Researcher: This site on a bacterial protein, the pyridoxamine 5'-phosphate oxidase putative domain-containing protein, presents nonpolar and aromatic side chains on β-strands, with charged groups nearby. A binder has to cover the greasy surface without stranding those charges away from water or a partner.

The target sequence is: MSIPVELQSLESVITRYRFAYLMTNSDKGPPHVVQAAVALDGGDLVIDRVGRRTRANALARPDVGLVWPPESEAGYSLIVDGQAALIGESLRITPSRAVLHRSSPSPEPKAPGSCGSDCVELGLTSR

The starting minibinder, 64 residues long, is: MTAAEIEAEFEAAFREFIDALMEDLREDAEEFLEPSDLPPSTRRHLRRVLRPYYRREFYRRYLQ

The predicted pose of the binder on its target:
């Protein structure tokens, strides 16, 4: 379940979270992910210090993603897309889209196999 | 390609992504902080939190 977030609201929404995961794209292979503390500065998102792989990725491919996890499994993740620029040791991200996301309790896609097999087939042998 | 085949490709790609992330987290912890074992729940947490984002990006790129 995804709820759009107005970019002007990011400042207040982000205060509900403790940290984010920053995803940066590699030329080949899976995205690189780091845990980051994100500050807001004038509508931009700022990560004070990033490692060498994150810097290289963001320089080559500036479209990045951020995910703030909820503290409880029932809560919403905040997902933000944006464009990154490297300013000294800091990464500055101009947000372009934001949503709150929560997995539906059971989106049940009539397909019984995916989550149902793993979740419902319960190894009820443990007592 | 069928929906089931696309989903299988997603699951494989997502597993590879999480495996790489777990390796990176161990490397960073050893390089910058006192060595620590990541709790077993870390992988489960990352899968749960990152799956929606990765799935969206996978299908967006796949359709191109």
């Amino acid at each position: 379940m995804s709820i759009p977030v107005e970019l002007q609201s990011l400042e207040s929404v982000i205060t509900r979270y403790r940290f984010a995961y920053l995803m940066t794209n590699s030329d080949k292979g899976p995205p690189h992910v780091v845990q980051a503390a994100v500050a807001l500065d004038g509508g931009d998102l700022v990560i004070d210090r990033v490692g060498r792989r994150t810097r290289a990725n963001a320089l080559a491919r500036p479209d990045v993603g951020l995910v703030w996890p909820p503290e409880s499994e029932a809560g919403y993740s905040l997902i933000v897309d944006g464009q990154a620029a490297l300013i000294g040791e800091s990464l500055r991200i101009t947000p372009s889209r934001a949503v709150l996301h929560r997995s539906s309790p059971s989106p049940e896609p009539k397909a019984p196999g995916s989550c149902g097999s793993d979740c419902v087939e319960l190894g009820l042998t443990s007592r | 390609m069928t929906a089931a085949e696309i989903e299988a490709e997603f699951e494989a790609a997502f597993r590879e992504f999480i495996d790489a992330l777990m390796e990176d987290l161990r490397e960073d912890a050893e390089e910058f902080l006192e060595p620590s074992d990541l709790p077993p729940s870390t992988r489960r947490h990352l899968r749960r939190v990152l799956r929606p984002y990765y799935r969206r990006e996978f299908y967006r790129r796949y359709l191109q």

Modeller: The structures and outcomes here are all computed, so each verdict reflects a predicted interface and not a measured affinity. Each mutant is compared with the template, meaning the best design so far.

Researcher: What does Y53I do, in the binder's second helix?

Modeller: This mutant is expected to be a much weaker binder. Binder Tyr53 lies against target Met23 and Gly65, and with isoleucine no reliable binding arrangement emerges. Glycine leaves room on a strand's surface, which a flat ring may cover better than a short, branched side chain.

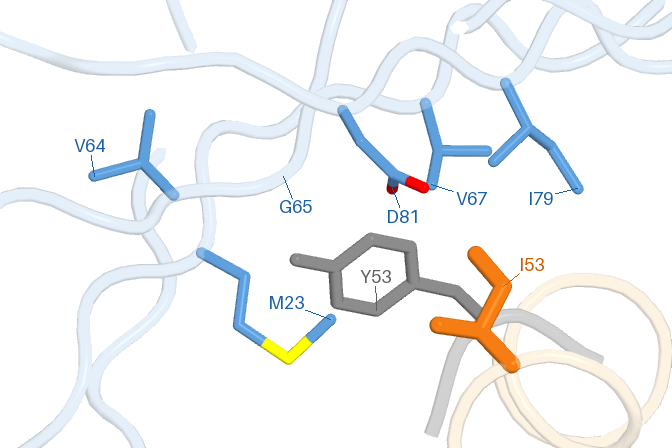
Y53I is shown near target Met23, Gly65 and Val67, with the old side chain gray, the new one orange and target residues blue. Dashes in these pictures mark polar contacts in a single prediction; the description keeps to bonds found in a majority of the models.

Researcher: And L50W, a turn earlier?

Modeller: Predicted binding is greatly reduced. Binder Leu50 meets target Tyr21 and Val67, whereas the tryptophan mutant cannot be placed with confidence. The double ring is probably too bulky for that space.

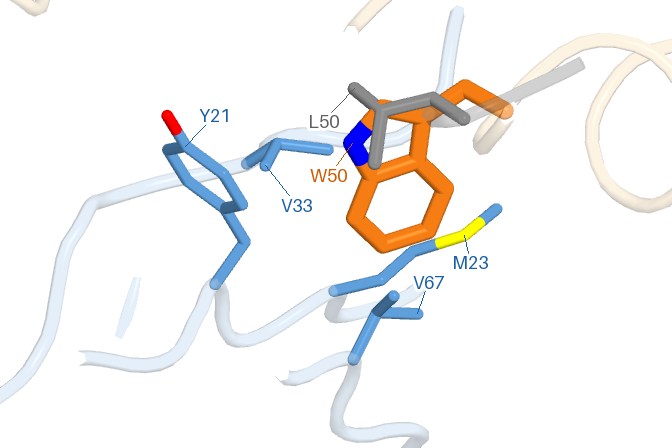
L50W is shown with target Tyr21, Met23, Val33 and Val67.

Researcher: What about L50M?

Modeller: It is expected to reduce affinity, though less severely than tryptophan. The placement is again uncertain. Methionine is nonpolar and similar in size, so leucine's branched shape may matter against target Tyr21 and Val67.

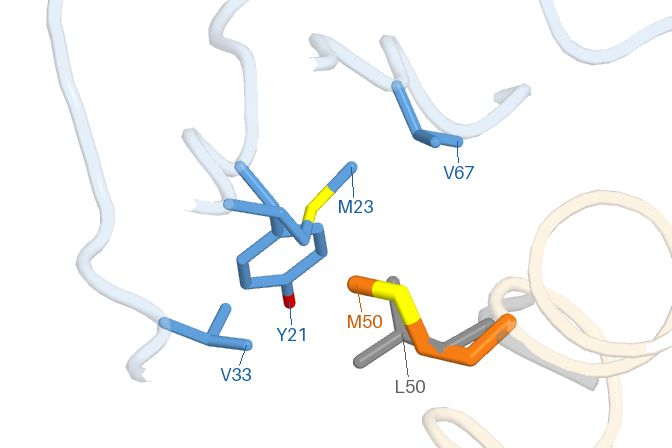
L50M appears beside target Tyr21, Met23, Val33 and Val67.

Researcher: Next door, how does V49M fare?

Modeller: A far weaker binder is expected. Binder Val49 nestles among target Tyr21, Val67 and Pro69. Methionine yields no dependable complex, perhaps because its longer chain holds the helix away from the strands.

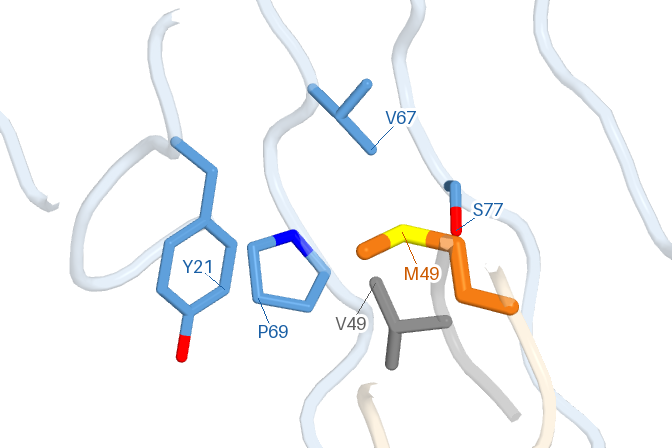
V49M is drawn with target Tyr21, Val67, Pro69 and Ser77.

Researcher: What happens with L21Y, in the first helix?

Modeller: The edit is expected to reduce affinity sharply. Binder Leu21 touches target Val33, but with tyrosine the binder's position is unresolved. A large ring plausibly crowds this part of the interface.

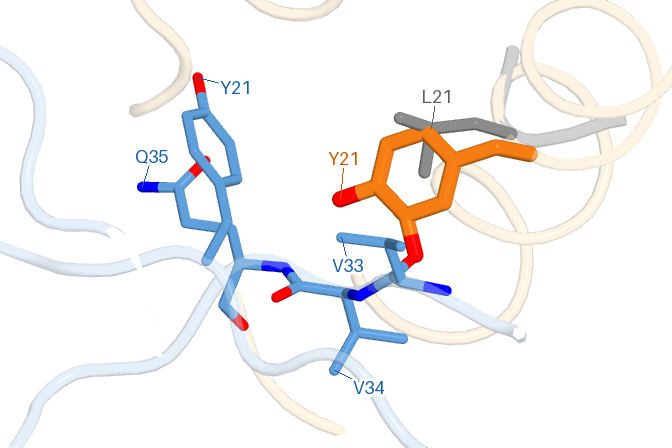
L21Y is shown near target Tyr21, Val33, Val34 and Gln35.

Researcher: Back in the second helix, what about Y53F?

Modeller: Predicted binding is strongly reduced, and no trustworthy arrangement remains. Phenylalanine keeps the ring that covers target Met23 and Gly65 and lacks only the hydroxyl, so a ring alone seems insufficient. The tyrosine's contacts do not reveal what that hydroxyl contributes.

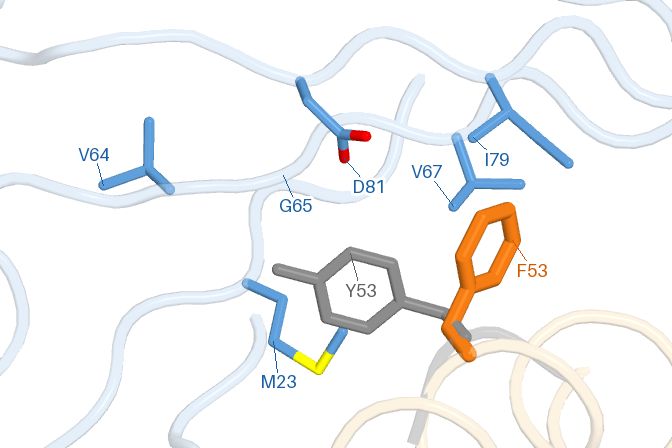
Y53F appears with target Met23, Gly65, Ile79 and Asp81.

Researcher: And Y53A?

Modeller: This too is expected to be a much weaker binder, with no settled placement. A methyl group presumably leaves target Met23 and Gly65 uncovered. Together with isoleucine and phenylalanine, it suggests that the whole tyrosine side chain matters.

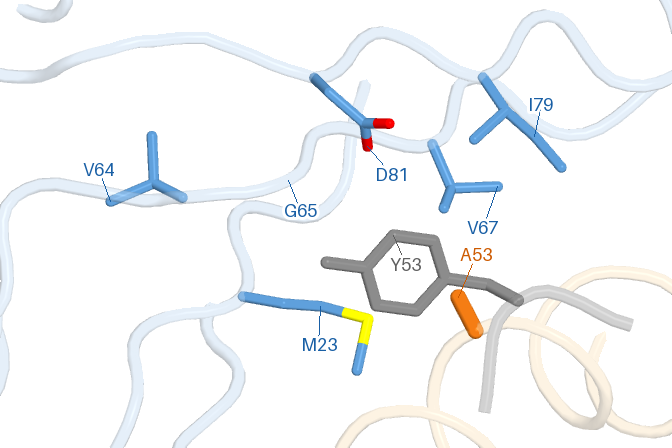
Y53A is drawn beside target Met23, Gly65 and Val67.

Researcher: How does V49L compare with the template?

Modeller: It is expected to reduce affinity greatly. Valine's fit against target Tyr21, Val67 and Pro69 gives way to an uncertain complex. Leucine and methionine are both nonpolar but longer than valine, which points to a tight limit on size.

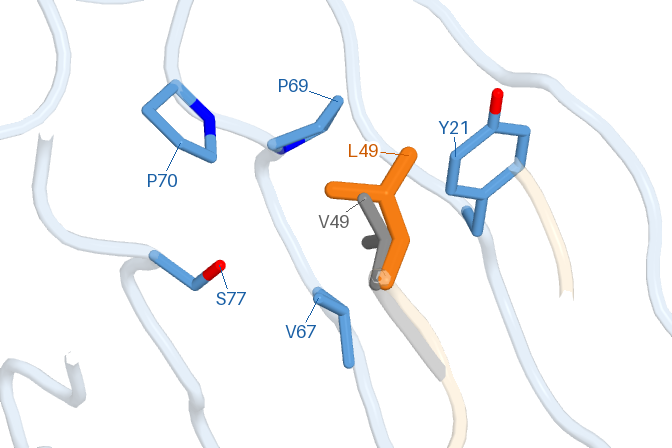
V49L is laid onto the earlier design's pose, near target Tyr21, Val67 and Pro69.

Researcher: What does L21A do in the first helix?

Modeller: Predicted binding is improved, and this mutant becomes the template. Binder Ala21 still touches target Val33, and the binder shifts. Its Ala20 now meets target Pro30, its Leu25 meets target Val34, and its Asp24 hydrogen-bonds to the backbone of target Val33, while its Tyr54 leaves target Pro31. A smaller side chain may let the helix settle closer, which would also fit the tyrosine result.

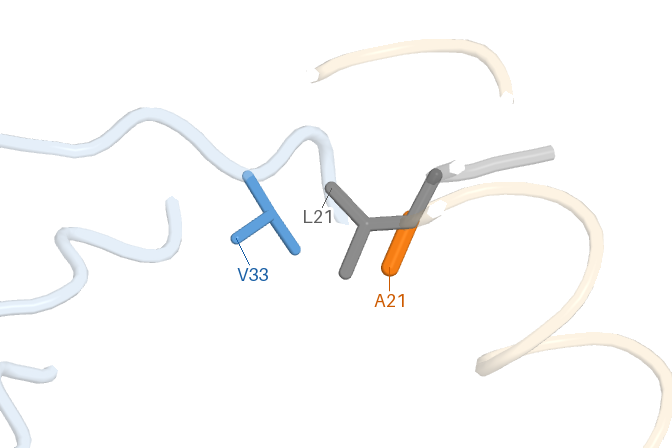
L21A is shown against target Val33.

Researcher: And A20S, right beside it?

Modeller: The mutant is expected to be a far weaker binder. Binder Ala20 rests on target Pro30, and serine leaves the docking in doubt. A hydroxyl may suit that nonpolar ring poorly, and serine also favors helices less than alanine does.

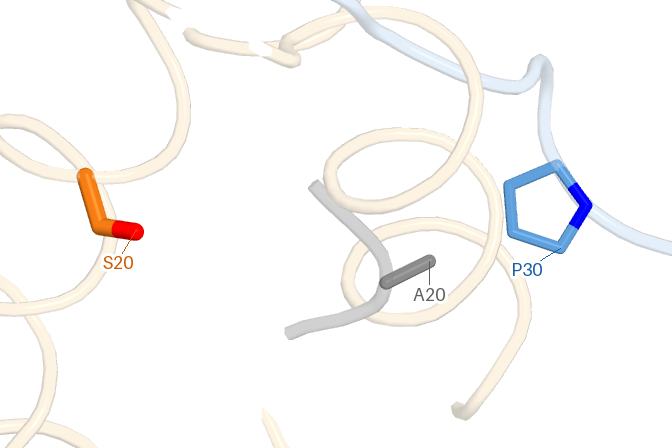
A20S is overlaid on the earlier design's pose, beside target Pro30.

Researcher: What about E57S, in the second helix?

Modeller: Predicted binding is greatly reduced. Binder Glu57 sits near target Asp81, so removing its negative charge might seem helpful, yet the serine mutant has no reliable placement. The contacts do not explain this, though a less stable helix is one possibility.

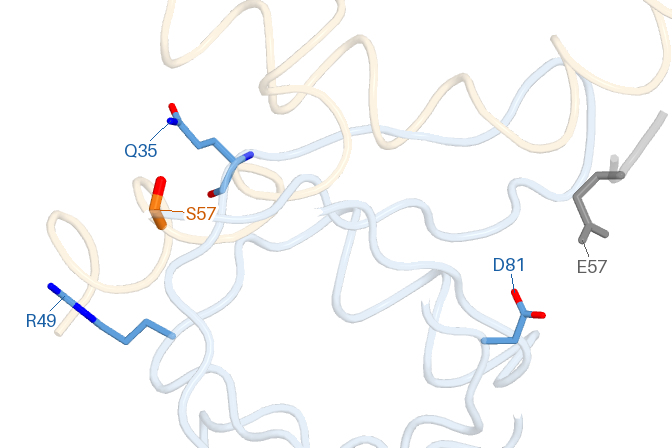
E57S is laid onto the earlier design's pose, with target Gln35, Arg49 and Asp81.

Researcher: How does P52A fare in that helix?

Modeller: A large reduction in affinity is expected. Binder Pro52 leans against target His101, and alanine gives no convincing complex. Although proline usually disrupts helices, here its ring, or a bend it imposes, may help match the target's surface.

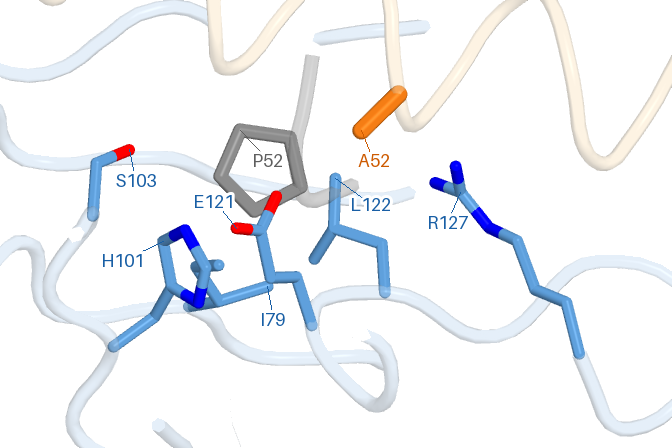
P52A appears with target Ile79, His101 and Ser103.

Researcher: And D28E, in the first helix?

Modeller: It is expected to be a much weaker binder. In the template, binder Asp28 contacts target Val34, while the glutamate mutant cannot be positioned reliably. The charge is the same, so the extra length is the likely difficulty.

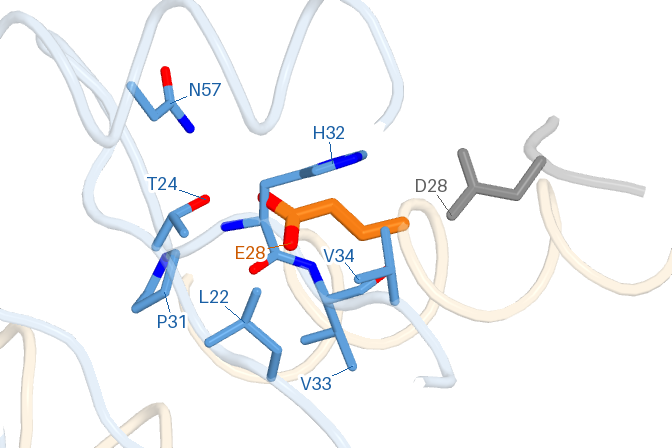
D28E is overlaid on the earlier design's pose, near target His32, Val33 and Val34.

Researcher: What does P40N do, in the loop between the helices?

Modeller: Predicted binding is sharply reduced. Binder Pro40 has no persistent contact with the target, yet asparagine leaves the complex ill-defined. Contacts offer no explanation, but proline's rigidity may help orient the helices.

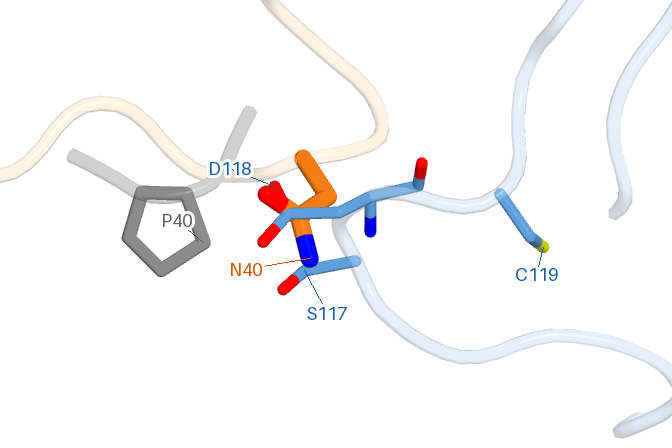
P40N is laid onto the earlier design's pose, with target Ser117, Asp118 and Cys119.

Researcher: What about E9M, early in the first helix?

Modeller: The edit is expected to enhance affinity, and it joins L21A in the template. Neither glutamate nor methionine steadily touches the target, so the effect may be indirect, perhaps through the binder's own fold. Binder Ala20 also loses its contact with target Pro30, suggesting that this contact is dispensable in itself.

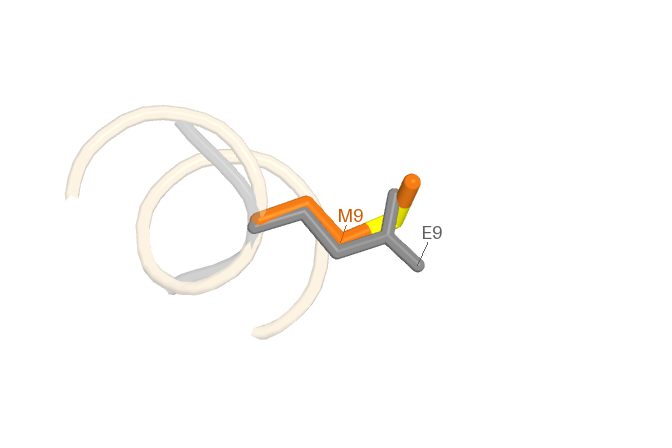
E9M is shown with the old binder laid onto the new pose and no target residue close enough to draw.

Researcher: And Y59R, late in the second helix?

Modeller: This mutant is expected to be a stronger binder and becomes the template. Neither side chain keeps a contact with the target, but the binder repositions. Its Arg61 gains a hydrogen bond to target Asn25 and lies against target Pro31, and its Glu57 is no longer near the like charge of target Asp81. These changes may account for the gain, though how the edit prompts them is unclear.

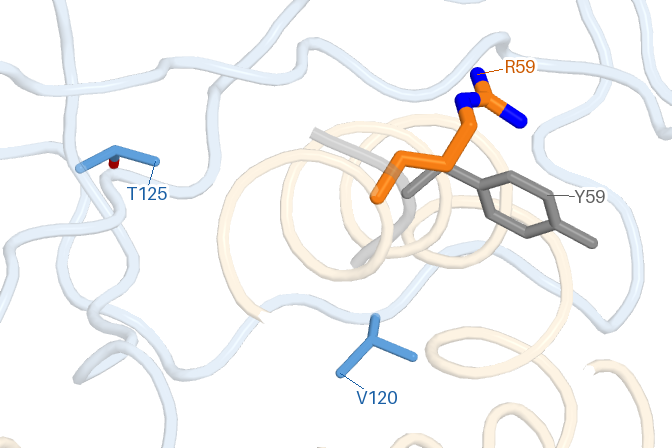
Y59R is drawn with target Val120 and Thr125.

Researcher: How does L46G fare, earlier in that helix?

Modeller: It is expected to reduce affinity severely. Binder Leu46 presses against target Tyr21, and with glycine no credible arrangement is found. Glycine removes the nonpolar side chain and tends to loosen helices, and either effect could contribute.

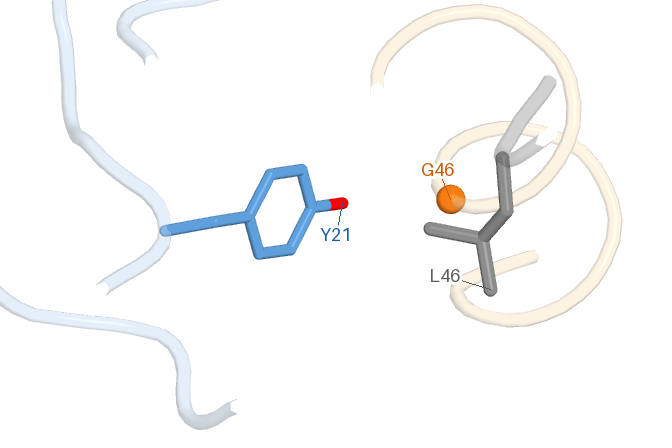
L46G is shown beside target Tyr21.

Researcher: Which design ranks highest overall?

Modeller: The one carrying E9M, L21A and Y59R. It is expected to be a much stronger binder than the start, and its interface is predicted with confidence.

Its sequence is: MTAAEIEAMFEAAFREFIDAAMEDLREDAEEFLEPSDLPPSTRRHLRRVLRPYYRREFRRRYLQ

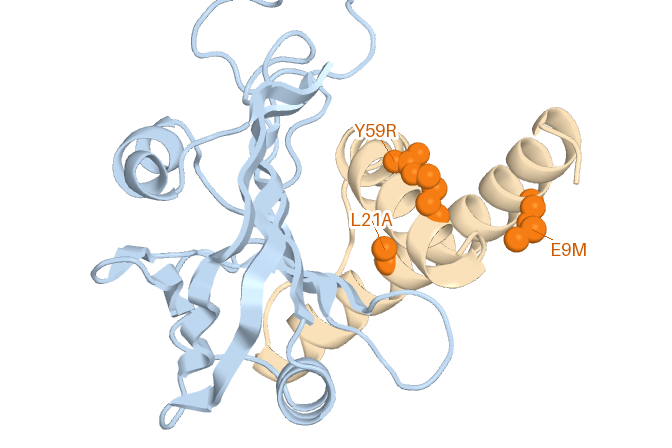
The whole final complex is shown with the target pale blue, the binder pale orange and the side chains changed by E9M, L21A and Y59R as orange spheres.

Researcher: So what does this target want from a binder?

Modeller: The predictions favor closely fitted side chains over the strands. On the binder's second helix, Leu46, a compact Val49 and a branched Leu50 gather around target Tyr21. Binder Pro52 meets target Ile79 and His101, while binder Tyr53, favored with both ring and hydroxyl, covers target Met23, Gly65 and Val67. On the first helix, a small Ala21 and an aromatic Phe17 sit against target Val33.

Polar contacts surround this core in the model, although no edit tests most of them. Binder Asp24 hydrogen-bonds to the target backbone, binder His45 to target Tyr21, and binder Arg61 to target Asn25. The binder's Asp28, Arg48 and Arg56 form salt bridges with target Arg127, Asp118 and Asp81, respectively.

Within the binder, the predictions argue against longer or bulkier side chains at 21, 28, 49 and 50, serine at 20 or 57, glycine at 46, and replacing Tyr53, Pro40 or Pro52. They favor Met9 and Arg59 even without steady target contacts, so positions that may shape the binder deserve attention alongside those that touch the target.